# A nanobody interface with ribosomal protein uL23

The starting design is a nanobody (VHH) modelled against uL23, a protein of the bacterial large ribosomal subunit. It sits with its long CDR3 loop along the target's strands and loops, and its framework against a helical patch. All structures and binding changes here are computed predictions, not measurements.

Target: MSGFSQERLMQVLLAPQISEKATYVADKNEQVVFKVASTATKPEVKAAVELLFKVEVKSVQIANVKGKVKRFGKMTGRRKDWKKAFVCLKPGQEINFAAGE

Starting design: EVQLVESGGGVVQPGGSLRLSCAASGFTISKNIMYWYRQAAGIERELIASINNRGNTWYVDSVKGRFTISRDNSENTMYLQMNSLRAEDTGLYYCARLVILPTADSGGFGRLKWYWGQGTLVTVSS

In silico complex, binder last:
Amino acid sequence: MSGFSQERLMQVLLAPQISEKATYVADKNEQVVFKVASTATKPEVKAAVELLFKVEVKSVQIANVKGKVKRFGKMTGRRKDWKKAFVCLKPGQEINFAAGE
Amino acid sequence: EVQLVESGGGVVQPGGSLRLSCAASGFTISKNIMYWYRQAAGIERELIASINNRGNTWYVDSVKGRFTISRDNSENTMYLQMNSLRAEDTGLYYCARLVILPTADSGGFGRLKWYWGQGTLVTVSS
Repeated sequence: MSGFSQERLMQVLLAPQISEKATYVADKNEQVVFKVASTATKPEVKAAVELLFKVEVKSVQIANVKGKVKRFGKMTGRRKDWKKAFVCLKPGQEINFAAGE
Repeated sequence: EVQLVESGGGVVQPGGSLRLSCAASGFTISKNIMYWYRQAAGIERELIASINNRGNTWYVDSVKGRFTISRDNSENTMYLQMNSLRAEDTGLYYCARLVILPTADSGGFGRLKWYWGQGTLVTVSS
């Protein structure tokens, strides 16, 4: 696909955000949110979602999330930064993970 | 005790056919996205076909028109019908399931987990 190895694309998506529902379904441009690899790019995320879930992705936005500041005595540290991806699916697309548990 | 067990591999001549089976236990195949991958010696695993919970199928271009993915919900088994086999189809064929597992992590994220079978060997040689 688009020059990306499939092994790389399998590693890009780390965790979907769980809503109150057990399954996340995009409805009329609703976003699906994933925790993604810190090195992930928008094209990689789009390719991974389209490859694995066989949906059409309208757009991807990535946010870098700052790690929380952590104190230990008089020392301070910071948890690692991470990335989340907001994946907008084309209308009528859905991703369903949890049905049939 | 989620399990995936592939079968149906073997040796076949070019132009021949094989049907692979993936018997599932511990979950319901029809409610999951299921995948077939293959791996030739010295090459990374390649996704070749998938079927989602609605029955929609996908194929990589190199197998379109030759391979057909299907499932039998009463037997909880997925199949890959392989026709017009070529030498380049030789490899170890895996079925796979991708699932979200709950996690205790804060932040409201699940954990993606892959389940793989042991693989069934397909050899296409003249």

Numbering is sequential along each chain and follows no antibody scheme. Binder Phe109 nestles among the target's strands, while Gly108 and Gly110 form backbone hydrogen bonds with target Ile18 and Pro16. On the helical side, binder Tyr37, Trp114 and Trp116 gather around target Met10. Each step mutates the baseline, meaning the best design so far.

## CDR3 and its hydrophobic contacts

Step 1 is Trp114→Leu, replacing a CDR3 ring that lies against target Met10 and Leu52. The mutation is likely a setback. The variant cannot be placed reliably on the target, perhaps because leucine covers too little of this nonpolar patch.

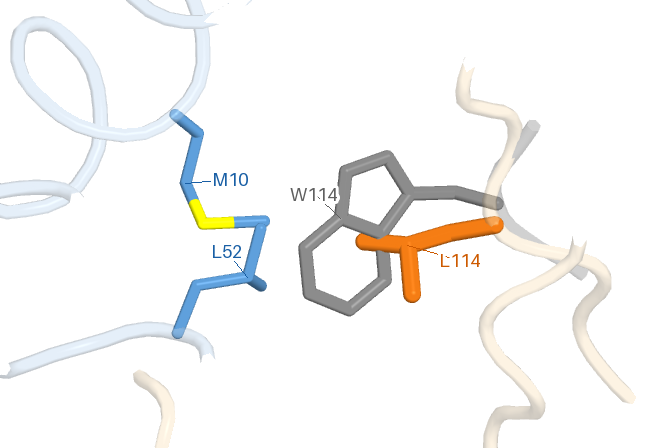
Trp114→Leu, with the old side chain in gray, the new one in orange, and target Met10 and Leu52 in blue. In every panel, a dashed line is a polar contact in that particular model; the description keeps to bonds found in a majority of the models.

Step 2, Arg111→Tyr, changes a CDR3 residue that only grazes target Leu14 and Ala15. Carrying it, the binder is predicted to match the baseline. Tyrosine stays just as peripheral, and a new contact between binder Val99 and target Ala98 brings no evident benefit, so arginine remains.

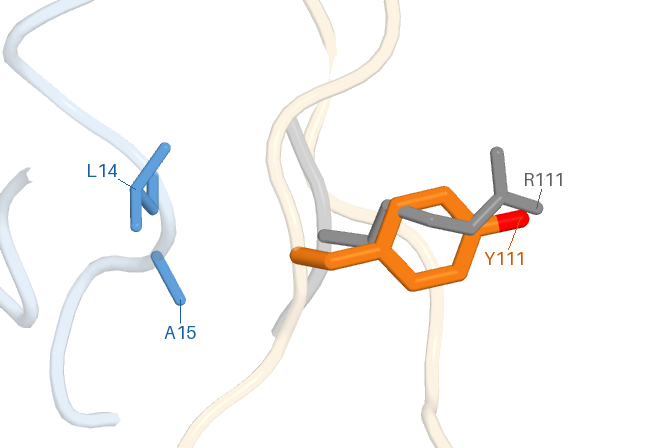
Arg111→Tyr beside target Leu14 and Ala15.

Step 3 makes Leu112→Ser next door, where leucine rests on target Leu13, Leu14, Pro16 and Phe97. The predicted binding outlook is negative. No dependable pose emerges; a small polar side chain probably leaves this hydrophobic surface poorly filled.

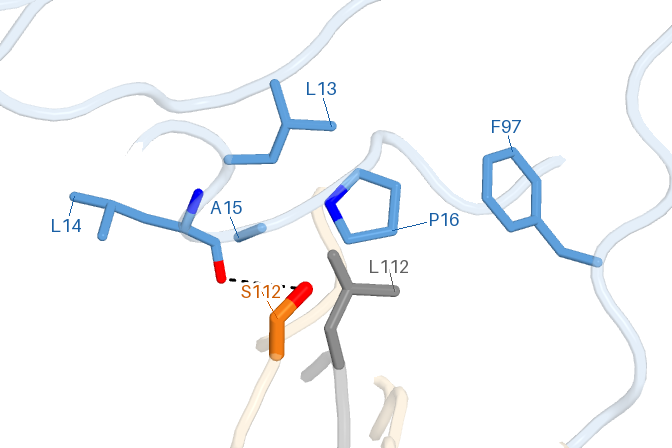
Leu112→Ser with target Leu13, Leu14, Pro16 and Phe97.

Step 4 combines Lys31→Asn/Phe109→Trp. Lys31 in CDR1 has no stable partner, whereas Phe109 touches target Ala15, Pro16, Gln17, Val33, Phe34, Lys35 and Trp82. The predicted outcome is no change in affinity. Trp109 retains those partners and adds target Lys84, while Asn31 brushes target Ala98. The pocket seems to accept either aromatic ring, but neither mutation is kept.

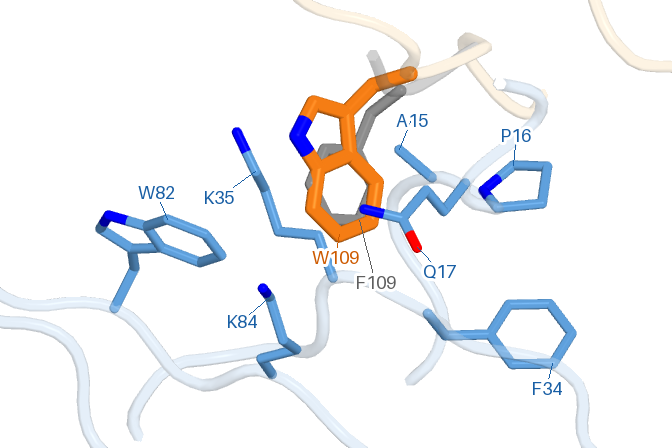
Phe109→Trp among target Pro16, Phe34, Lys35, Trp82 and Lys84.

## CDR2 and the polar contacts

Step 5, Arg54→Tyr, replaces a CDR2 residue that forms a salt bridge with target Glu94. Following this mutation, the binder is expected to bind as strongly as before. Tyrosine hydrogen-bonds to target Asn96 instead, suggesting that the bridge is dispensable. The baseline stands.

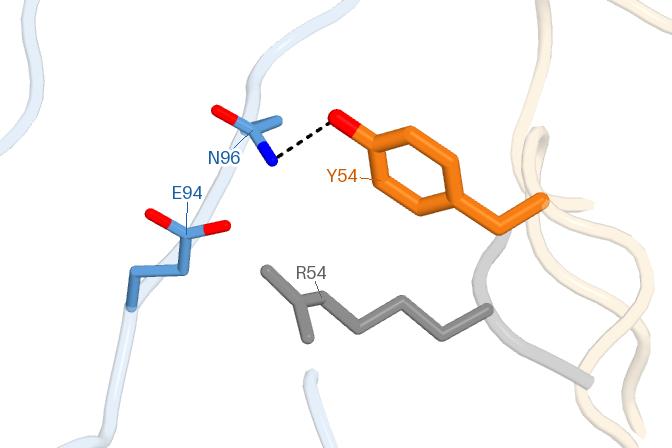
Arg54→Tyr near target Glu94 and Asn96.

Step 6 is Trp58→Tyr/Gly107→Asp. Trp58 in CDR2 leans on target Lys54, and Gly107 in CDR3 lightly touches target Gln17. Against the baseline, the computed result is better, and both mutations carry forward. Tyr58 preserves the lysine contact, and Asp107 forms a salt bridge with target Lys35. Binder Val99 also meets target Ala98, and binder Ile100 gains a backbone hydrogen bond to target Gly100. Charge pairing is a plausible reason, although neither mutation is tested alone.

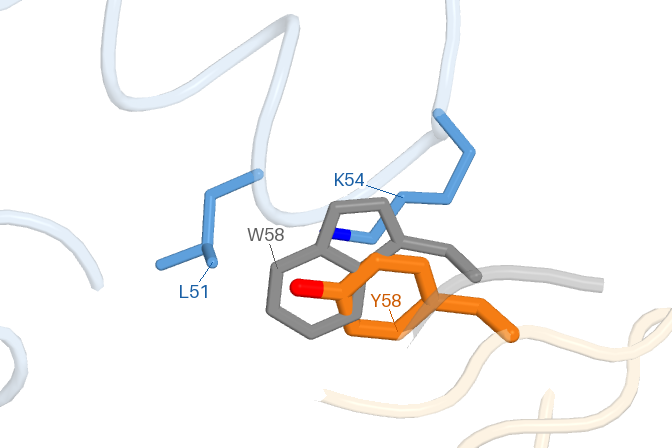
Trp58→Tyr beside target Leu51 and Lys54.

## Around target Pro16 and Phe97

Step 7 makes Tyr35→Leu/Ile100→Leu. Tyr35 in CDR1 lies against target Leu52 and hydrogen-bonds to its backbone. Ile100 in CDR3 contacts target Pro16, Ile18 and Phe97, with backbone bonds to Ala98 and Gly100. The pair is likely a large setback, and the modelled placement becomes uncertain. Leucine lacks tyrosine's hydroxyl and branches differently from isoleucine, so either change could be responsible.

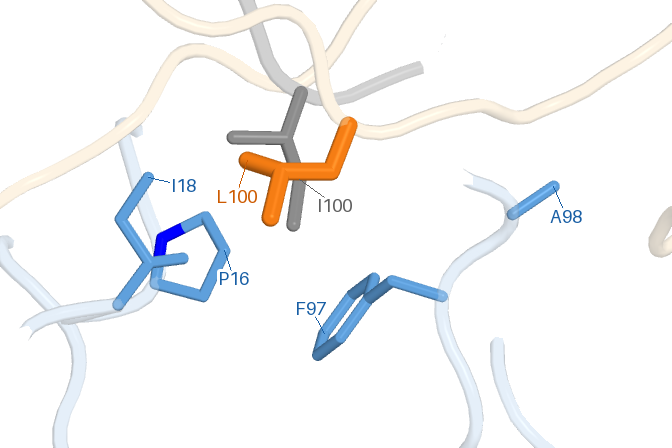
Ile100→Leu with target Pro16, Ile18, Phe97 and Ala98.

Step 8, Ile100→Val, shortens that same isoleucine by one carbon. Carrying it, the binder forms a stronger predicted interaction and becomes the baseline. Valine still touches target Pro16 and Phe97, but the Ile18 contact and both backbone bonds are absent from this model. A compact β-branched residue may fit more comfortably, though the contacts alone do not explain the gain.

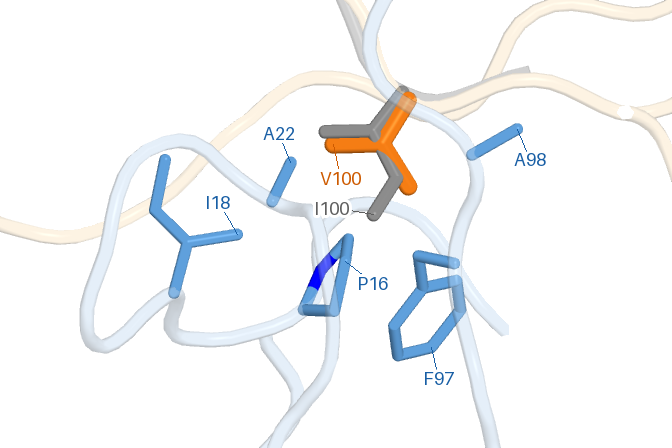
Ile100→Val with target Pro16, Ile18, Ala22, Phe97 and Ala98.

## From CDR2 across CDR3

Step 9 is Asn56→Ala, at a CDR2 position with no consistent target contact. The predicted binding outlook is neutral. Alanine finds no partner either, which probably explains the indifference, and asparagine stays.

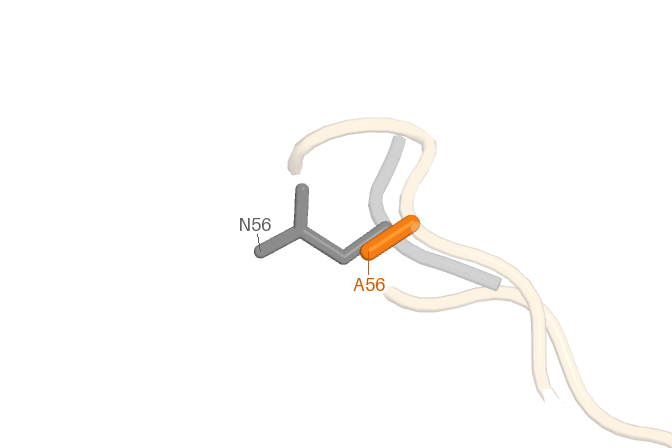
Asn56→Ala, with no target residue near enough to show.

Step 10 combines Arg54→Ser/Gly108→Lys. Arg54 pairs with target Glu94, and Gly108 bonds backbone to backbone with target Ile18. The prediction is unchanged affinity, and the pair is set aside. Ser54 loses the bridge, again suggesting that it matters little. Lys108 keeps the hydrogen bond, which uses only main-chain atoms.

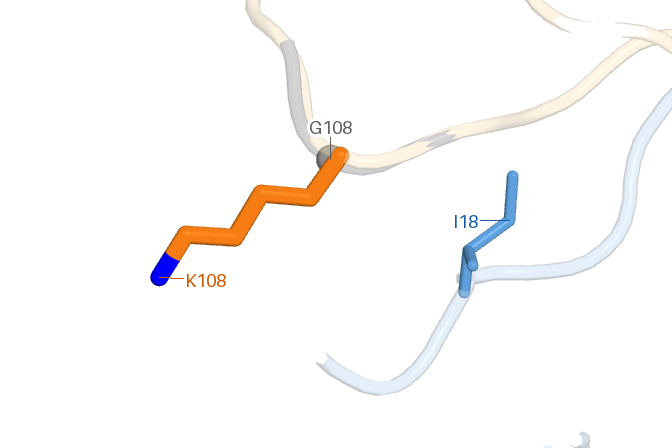
Gly108→Lys beside target Ile18.

Step 11, Phe109→Arg/Trp114→Thr, changes both the ring in the strand pocket and the ring over target Met10 and Leu52. Following these mutations, the binder is expected to bind far more weakly. It has no trustworthy pose, plausibly because two hydrophobic anchors become polar. Since step 1 already shows position 114 to be sensitive, the share due to Arg109 is unknown.

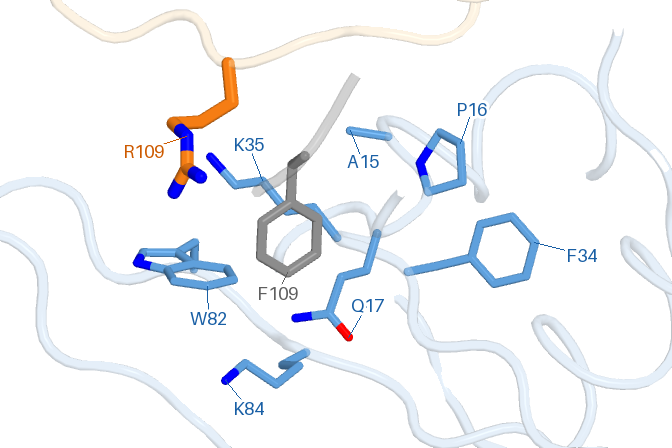
Phe109→Arg laid onto the baseline's pose, among target Pro16, Phe34, Lys35, Trp82 and Lys84.

Step 12 makes Leu98→Phe/Val99→Leu in CDR3, where the original residues touch target Phe53 and Ala99, respectively. Compared with the baseline, the computed result is far worse. The binder's position is unresolved; one or both larger side chains may crowd a closely fitted stretch.

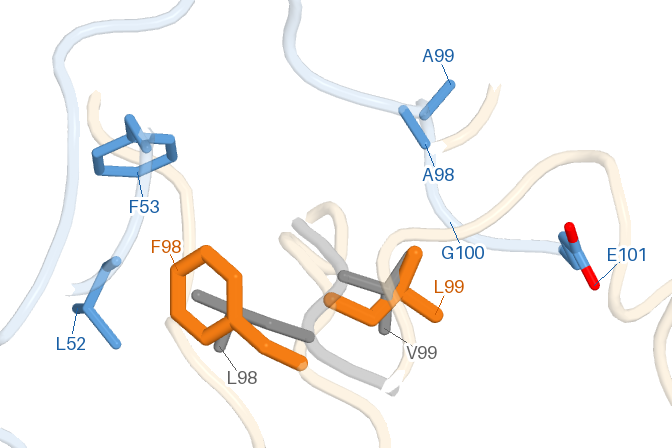
Leu98→Phe/Val99→Leu near target Leu52, Phe53, Ala98 and Ala99.

## CDR1, CDR3 and the target's tail

Step 13 is Gly26→Tyr/Asn32→Met in CDR1. Gly26 skims target Glu101, and Asn32 sits against target Ala98. The pair is likely a setback. Tyr26 makes no lasting contact, Met32 still meets Ala98, and binder Asp105 gains a salt bridge to target Arg79. These contacts do not explain the loss, which might reflect altered loop shape.

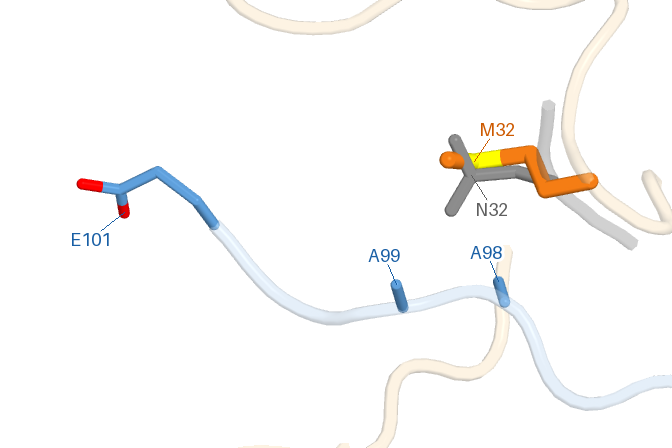
Asn32→Met near target Ala98, Ala99 and Glu101.

Step 14, Thr28→Ser/Asn32→Ile, changes the same asparagine along with a threonine that just reaches target Glu101. Carrying both, the binder forms a much weaker predicted interaction than the baseline. Ser28 has no regular partner, Ile32 retains the Ala98 contact, and framework Arg45 loses its salt bridge to target Glu7. Both hydrophobic replacements at position 32 accompany losses, hinting that asparagine is preferred, but each comes with a second mutation.

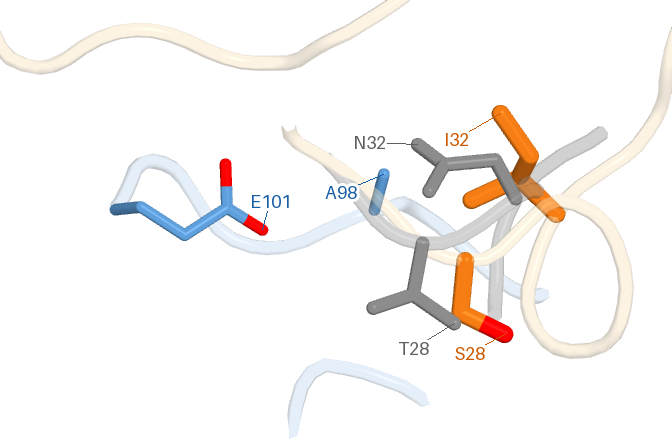
Thr28→Ser/Asn32→Ile with target Ala98 and Glu101.

Step 15 makes Ser106→Asp at a CDR3 position that does not reliably engage the target. The predicted binding outlook is neutral, so serine stays. Aspartate is likewise unpartnered, and the bridge from binder Asp105 to target Arg79 again appears without a gain.

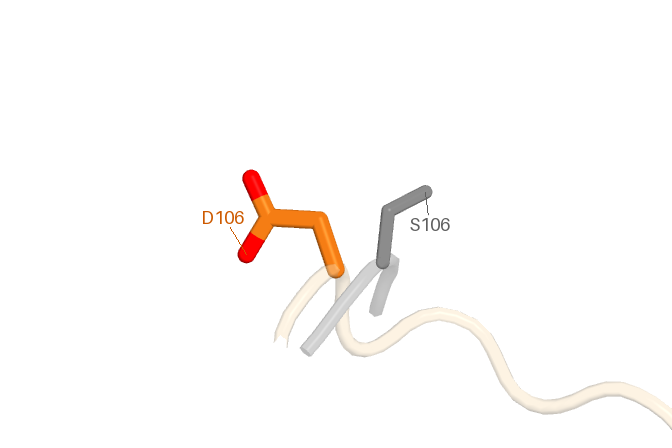
Ser106→Asp, with no target residue close enough to draw.

Step 16 combines Ile33→Asn/Arg111→Pro. Ile33 in CDR1 rests on target Phe53, while Arg111 grazes target Leu14 and Ala15. The predicted outcome is a gain of affinity, and both mutations are kept. Asn33 hydrogen-bonds to the backbone of target Asn96, and Pro111 remains peripheral. Binder Val99 and Pro102 gain contacts with target Gly100 and Glu101, respectively. The new bond may secure the target's tail, and proline may stiffen CDR3, but their effects cannot be separated.

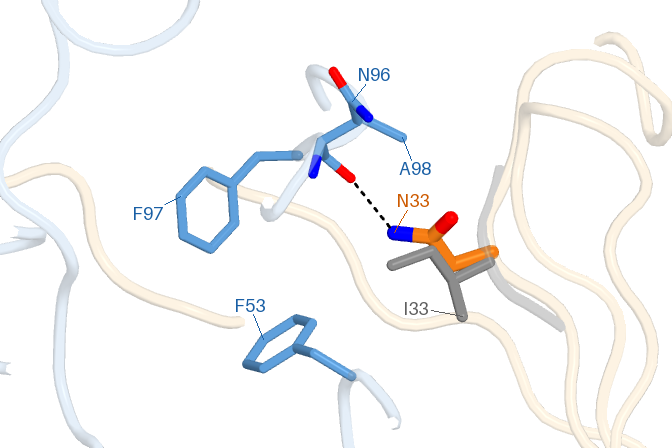
Ile33→Asn among target Phe53, Asn96, Phe97 and Ala98.

## The whole interface

The best design overall carries Ile33→Asn/Trp58→Tyr/Ile100→Val/Gly107→Asp/Arg111→Pro. It ranks far above the start, with a confidently predicted interface.

Final design: EVQLVESGGGVVQPGGSLRLSCAASGFTISKNNMYWYRQAAGIERELIASINNRGNTYYVDSVKGRFTISRDNSENTMYLQMNSLRAEDTGLYYCARLVVLPTADSDGFGPLKWYWGQGTLVTVSS

In this model, binder Asp105 supplies the salt bridge to target Lys35, while Asp107 bonds through its backbone to target Gln17. Binder Val100 regains the backbone bonds to target Ala98 and Gly100.

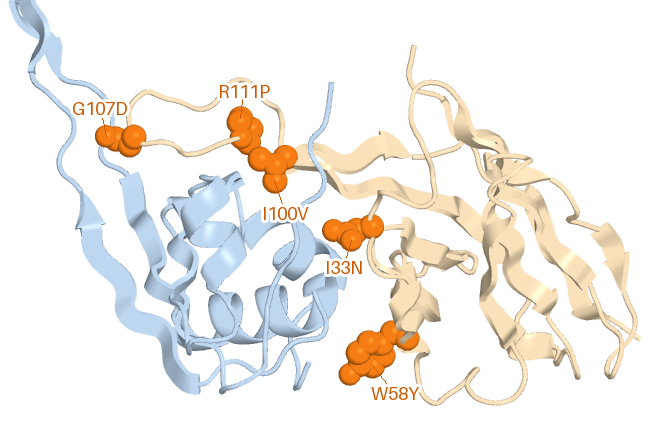
The final complex, with the target in pale blue, the binder in pale orange, and side chains that differ from the start as orange spheres.

The predictions favor a hydrophobic core on the binder: an aromatic ring at 109 for the strand pocket, leucine at 112 beside target Pro16, and tryptophan at 114 over target Met10 and Leu52. Fit appears to matter more than bulk at 100, where valine outranks isoleucine. Paired mutations also argue, less directly, for retaining binder Asn32, Tyr35, Leu98 and Val99.

Around that core, the favored design offers a hydrogen-bonding side chain at 33, tyrosine at 58, proline at 111 and an acidic residue near target Lys35, although no step isolates their contributions. Binder positions 54, 56, 106 and 108 tolerate the substitutions tried. The predictions discourage shrinking the anchors at 112 and 114, making the hydrophobic core polar, and enlarging 98 and 99 together.